Interviewer: How does a binder grip an exposed strand whose backbone offers hydrogen bonds, while greasy and charged side chains crowd around it? That is the problem posed by this site on a PARP-type domain-containing protein from an unclassified Flavobacterium.

The target sequence is: MAIIIEGRSKCKICGMTMSSKEDLIAFPRFTINEKDPLYFFYDRVFHKECFLNHSQKKNLIEKLIRDGYFDEYKNILDRLENEIK

The starting 70-residue minibinder is: GFDYNDFPGMTEEEKIRELVEFLRENGADAERFLEVLRESSSRIVDFYAPAFDKNGNFTGYIYIRIYDFQ

Modelled complex:
Amino acid sequence: MAIIIEGRSKCKICGMTMSSKEDLIAFPRFTINEKDPLYFFYDRVFHKECFLNHSQKKNLIEKLIRDGYFDEYKNILDRLENEIK
Amino acid sequence: GFDYNDFPGMTEEEKIRELVEFLRENGADAERFLEVLRESSSRIVDFYAPAFDKNGNFTGYIYIRIYDFQ
């Protein structure tokens, strides 16, 4: 489970604190391999916009959907595919 | 204050134990926190509680959000 304490927890992409009023995205414990290039996102919370600007966004979302987290991330995948158009 | 985004390798049991300690250190109702967790079936759990210093003075509110709680 990923956790924030409002006003204390920081997005690791931008370094700024997070609040429940912001649009946030959280990722599960999706790998046992700490050397996975995607481990940066493991068990963490981010600003959604920071994640959507990250170079690995599509790779992570596709992995999560492949691994069975479809319902949680389907809307994000649809958004990412529409941005290309 | 502990930031769980800095320590992704912590287990869920370790995280809950540290949250309870954090709440107790700030005079907040850790037992109500545990009850909210136990009763929740939501993917997002929000917990909001007043905090107090060791003299019993109100110091503000603590707000904890948990994602993907099962």

Designer: All structures and binding effects here are computed, not measured. The binder's second strand pairs with the backbone of target A2, I4 and E6. Its first helix covers target M1, I3 and I5, and its opening loop reaches target S9, K12 and R44.

Interviewer: Should I prioritize a binder with Y to R at position 67 and D to T at position 68?

Designer: No, predicted binding falls. In the binder's strand, R67 keeps the backbone pairing but loses tyrosine's packing against target A2 and V45, perhaps because that nonpolar patch suits a ring. Loop position 68 only grazes the target either way. The starting design stays.

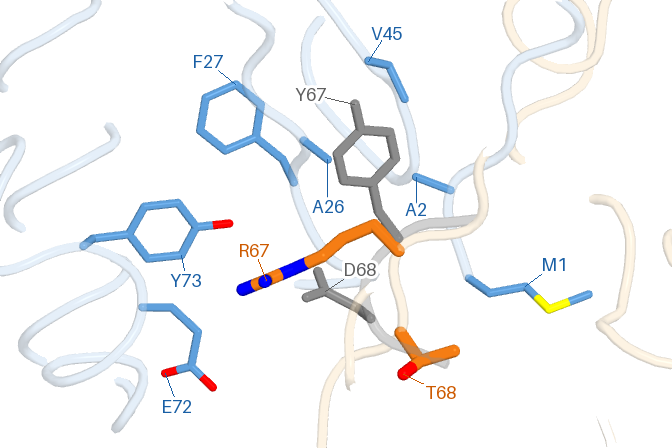
Y to R at position 67 and D to T at position 68, with old side chains gray, new ones orange, and target residues including M1, A2, A26 and V45 blue. Only one of the repeated predictions is pictured each time, with dashes for its possible hydrogen bonds; some don't hold up in repeat predictions, and the text doesn't count them.

Interviewer: Should I expect P to V at position 8 and Y to V at position 63 to change binding?

Designer: Yes, for the better in the prediction, making this the best design so far. In the binder's loop, V8 keeps target Y42 and R44 and adds D43. V63 lets go of target S20 but stays paired with E6. Valine's preference for strands may help there, though neither swap is tested alone.

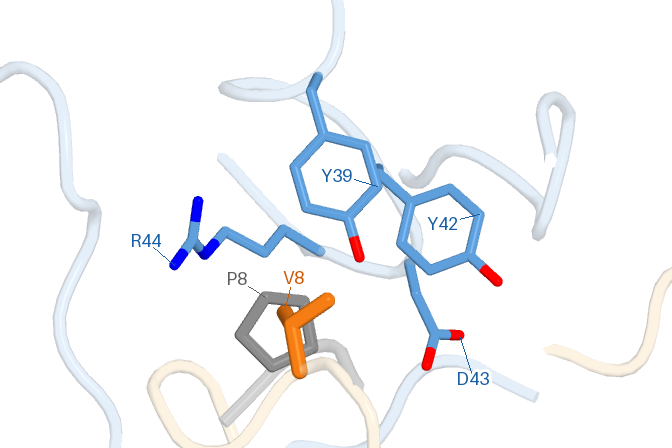
P to V at position 8, beside target Y39, Y42, D43 and R44.

Interviewer: On that design, how would you classify F to N at position 22 with R to K at position 65?

Designer: Strongly detrimental to predicted affinity. The binder's helical F22 lies against target I5 and R8, whereas the small, polar asparagine just brushes I5. In the strand, K65 holds target I4 but loses arginine's contacts with S20. Either loss could matter, and both swaps are dropped.

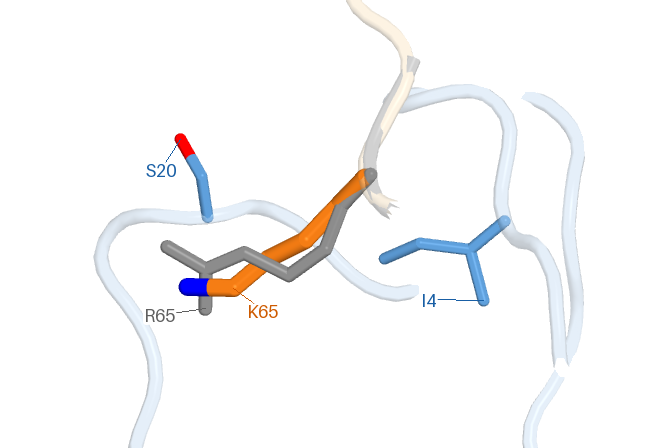
R to K at position 65, beside target I4 and S20.

Interviewer: Does Y to P at position 4 with E to D at position 12 bind more tightly than the best design so far?

Designer: Yes, it is predicted to, and both swaps carry forward. Binder P4 touches target I3 and I5, where tyrosine reaches only I5. On the helix, D12 keeps target M1 and adds a salt bridge to R29. Binder N5 also gains a backbone hydrogen bond with target I3. Proline may steady the loop, but the credit cannot be divided.

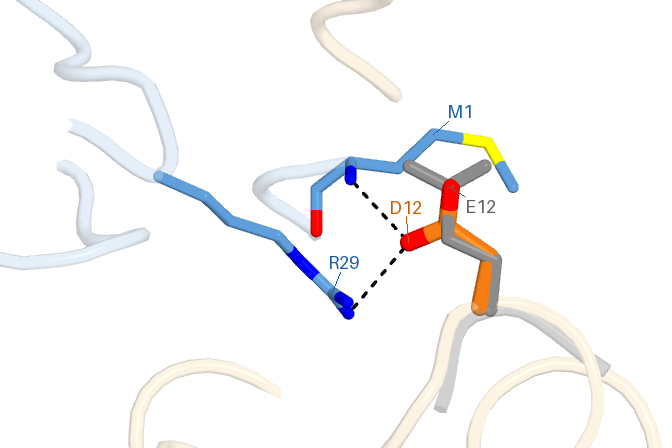
E to D at position 12, beside target M1 and R29.

Interviewer: Would P to W at position 4 and V to Y at position 8 hurt binding?

Designer: Yes, they are predicted to hurt, so neither stays. Binder W4 leaves target I3 and I5, Y8 loses target Y42, and binder D3 releases target S9 and K10. The bulky rings may not fit this loop's close approach.

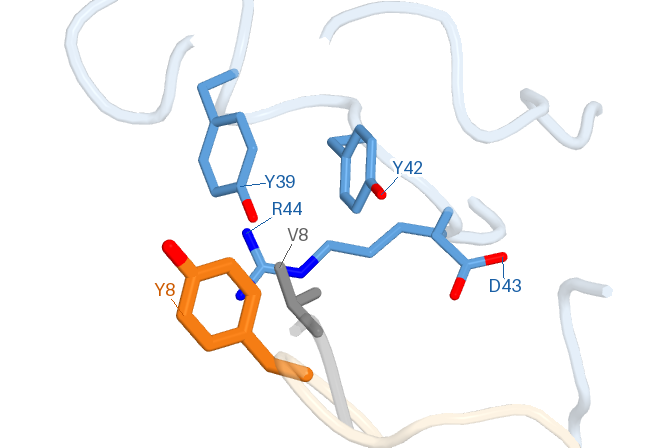
V to Y at position 8, beside target Y39, Y42, D43 and R44.

Interviewer: Would N to E at position 5 and F to Y at position 52 help or hurt?

Designer: Neither, really, by the prediction, so they are not kept. Binder N5 hydrogen bonds with target I3, K10, R44 and V45, and glutamate trades that network for a salt bridge to R44. Binder D3 also detaches, while new contacts from P4 and F7 may compensate. Position 52, in the first strand, has no lasting target contact either way.

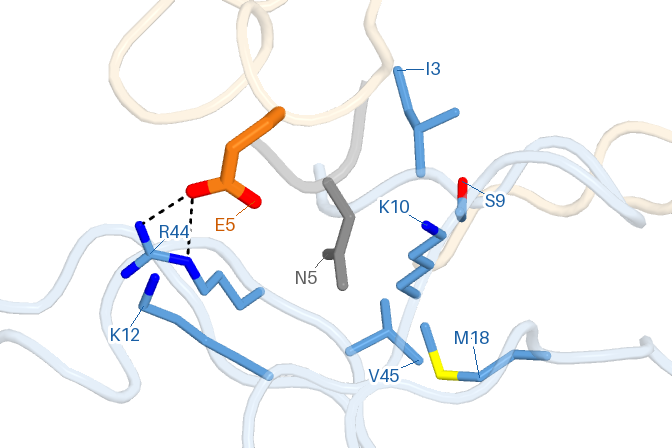
N to E at position 5, near target I3, K10, R44 and V45.

Interviewer: Should I prioritize T to S at position 11 with Y to F at position 67?

Designer: No, pass over it, since computed binding falls. Loop position 11 only skims target R29 with either residue. Binder F67 lacks the hydroxyl, yet keeps target A26 and V45 and adds packing against A2 and L24. The contacts don't explain the decline.

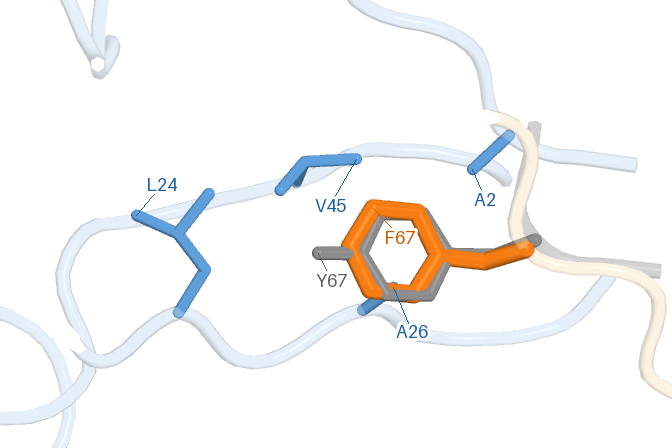
Y to F at position 67, beside target A2, L24, A26 and V45.

Interviewer: Would V to S at position 8 and Y to H at position 67 leave binding intact?

Designer: They change it for the worse in the model and are discarded. Binder S8 exchanges target Y39 for D43. H67 keeps tyrosine's partners and adds a hydrogen bond to target A2, while binder R65 loses its packing against target I4. Smaller, more polar side chains may cover these surfaces less well.

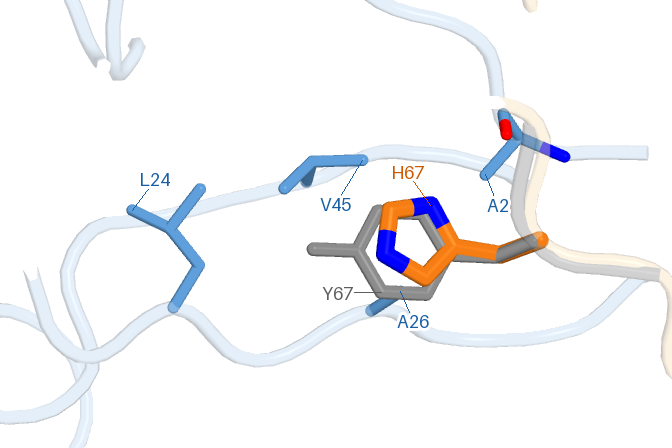
Y to H at position 67, beside target A2, L24, A26 and V45.

Interviewer: Is N to E at position 5 with T to S at position 11 enhancing, neutral or detrimental?

Designer: Neutral for predicted affinity, so nothing carries forward. Binder E5 again replaces the hydrogen bond network with a bridge to target R44, and S11 stays at the fringe of target R29. Serine seems harmless here, which points to F67 as the likelier cause of the decline when those two are paired.

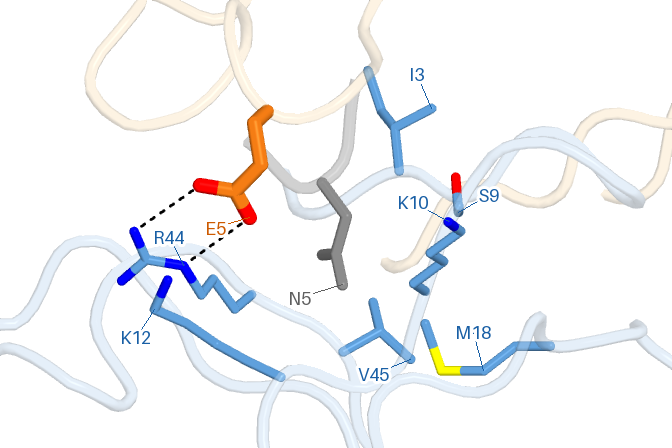
N to E at position 5, with target S9, K10, R44 and V45 nearby.

Interviewer: Does L to F at position 19 with Y to E at position 67 give tighter binding?

Designer: No, modelled binding is far weaker, and both are dropped. On the helix, F19 adds target I5 to its I3 contact, although binder K15 slips off I3. Binder E67 loses target V45 and puts a charge beside a nonpolar patch, a plausible cost that this round doesn't isolate.

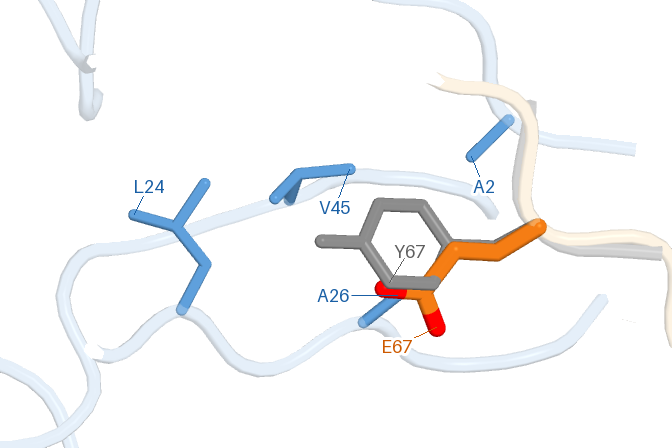
Y to E at position 67, beside target A2, L24, A26 and V45.

Interviewer: Would N to E at position 5 and E to K at position 39 hurt how it sticks?

Designer: No real effect is predicted, and the best design so far stands. Binder E5 makes the same trade for a bridge to target R44. Position 39, on the second helix, has no stable target contact with either charge.

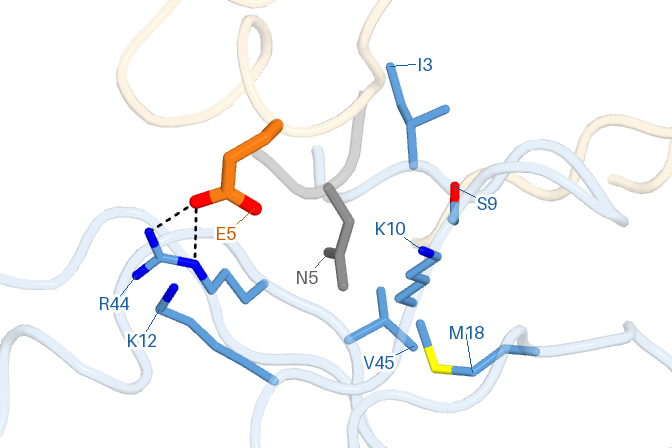
N to E at position 5, among target I3, K12, M18 and R44.

Interviewer: Would D to E at position 6 and L to I at position 19 help or hurt?

Designer: Neither, in the prediction, so they are left out. The binder's loop residue E6 keeps the salt bridge to target K12 and adds one to R44, while binder I19 still covers target I3. An extra bridge may earn little when water competes for the charges.

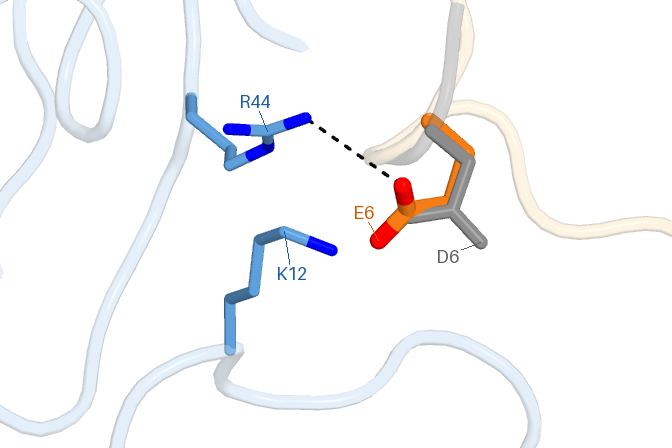
D to E at position 6, beside target K12 and R44.

Interviewer: Should I prioritize D to Y at position 6 with K to L at position 15?

Designer: No, set it aside, as predicted binding falls sharply. Binder Y6 loses the bridge to target K12. On the helix, L15 touches target M1 and I3 but cannot reproduce lysine's bridge to D43 or its hydrogen bond to the M1 backbone. Binder D3 detaches too. Losing both charge pairs probably contributes.

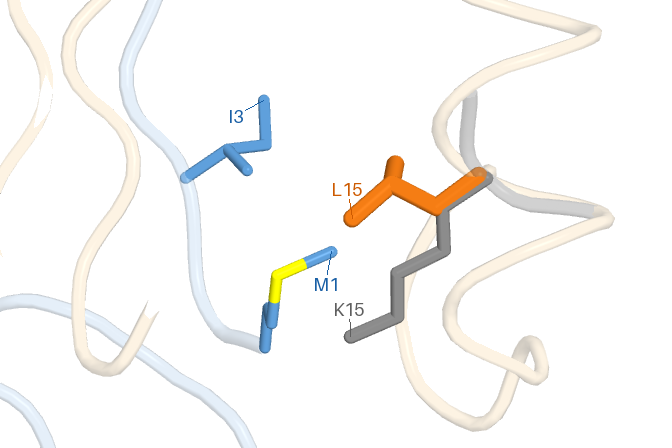
K to L at position 15, beside target M1 and I3, with the old binder laid onto the new pose.

Interviewer: Should I expect D to L at position 6 and R to H at position 65 to change binding?

Designer: Yes, for the worse as computed, so neither is kept. Binder L6 touches target K12 without pairing its charge. H65 keeps target I4 and S20 and adds a hydrogen bond to E6, but binder V8 loses target Y39 and Y42. The loop's losses may outweigh the new bond.

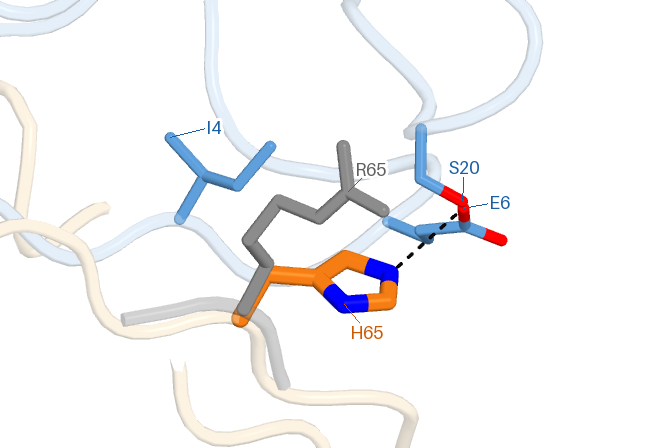
R to H at position 65, beside target I4, E6 and S20.

Interviewer: How would you classify I to L at position 64 with Y to I at position 67?

Designer: Strongly detrimental in the model, and both are rejected. In the binder's strand, L64 turns a glancing contact into packing against target I5, but I67 no longer reaches target V45. Binder I16 and D68 also lose target M1. Being greasy is apparently not enough at position 67, though L64 may share the blame.

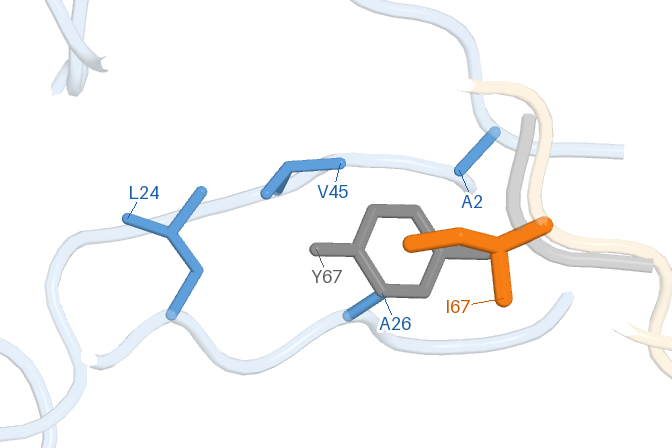
Y to I at position 67, beside target A2, L24, A26 and V45.

Interviewer: Does D to R at position 3 with D to Q at position 68 bind more tightly?

Designer: No, predicted binding is essentially unchanged, so neither carries forward. Binder R3 gives up target S9 and K10, and Q68 gives up target M1. Fresh packing from binder F7, K15 and L19 may offset these and other losses in the opening loop.

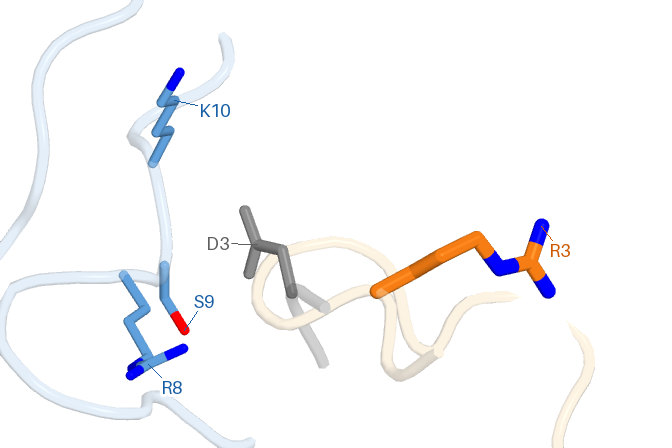
D to R at position 3, near target R8, S9 and K10.

Interviewer: Would D to V at position 3 and M to F at position 10 hurt binding?

Designer: Yes, they are predicted to hurt badly, and both are dropped. Binder V3 loses target S9 and K10, F10 loses the loop's backbone hydrogen bond to target R29, and the binder shifts position. Since the previous round tolerates losing D3's contacts, I suspect F10, but valine could impose its own cost.

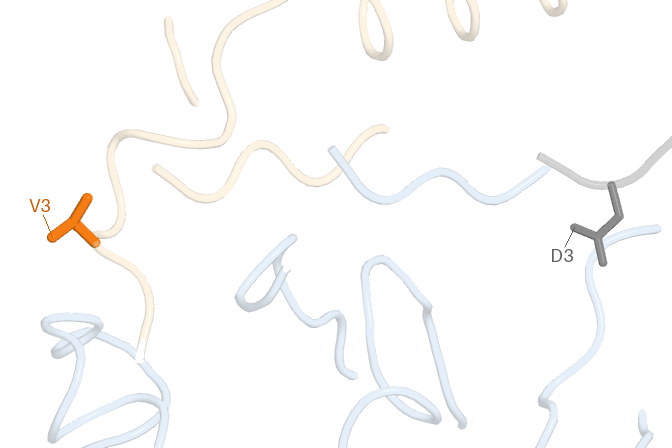
D to V at position 3, with the old binder laid onto the new pose and no target residue close enough to draw.

Interviewer: Which design comes out best overall?

Designer: The one carrying Y to P at position 4, P to V at position 8, E to D at position 12 and Y to V at position 63. It is predicted to bind better than the start, with a confidently modelled interface.

Its sequence is: GFDPNDFVGMTDEEKIRELVEFLRENGADAERFLEVLRESSSRIVDFYAPAFDKNGNFTGYIVIRIYDFQ

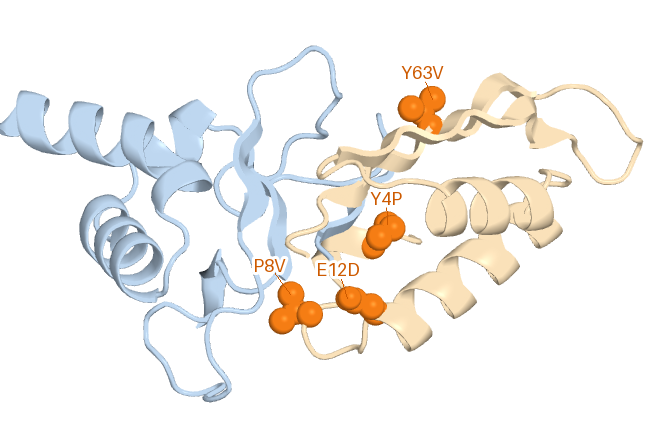
The whole final complex, with the target pale blue, the binder pale orange and side chains that differ from the start as orange spheres.

Interviewer: So what does this target want from a binder?

Designer: The predictions favor a strand paired with target A2, I4 and E6, carrying valine at binder position 63, arginine at 65 and tyrosine at 67, over target A26 and V45. Every variant replacing that tyrosine fares worse, though each includes a second swap. On the binder's helix, they favor an aromatic F22 against target I5, leucine or isoleucine at 19 against target I3, and charged D12 and K15 facing target R29 and D43.

In the binder's loop, they favor compact P4 and V8, an acid at position 6 for target K12, and keeping M10. Position 5 accepts asparagine or glutamate. They argue against large rings at binder positions 4, 8 and 10, removing the charges at 6 and 15, or putting a small polar residue at 22, with the caution that these lessons all come from paired swaps.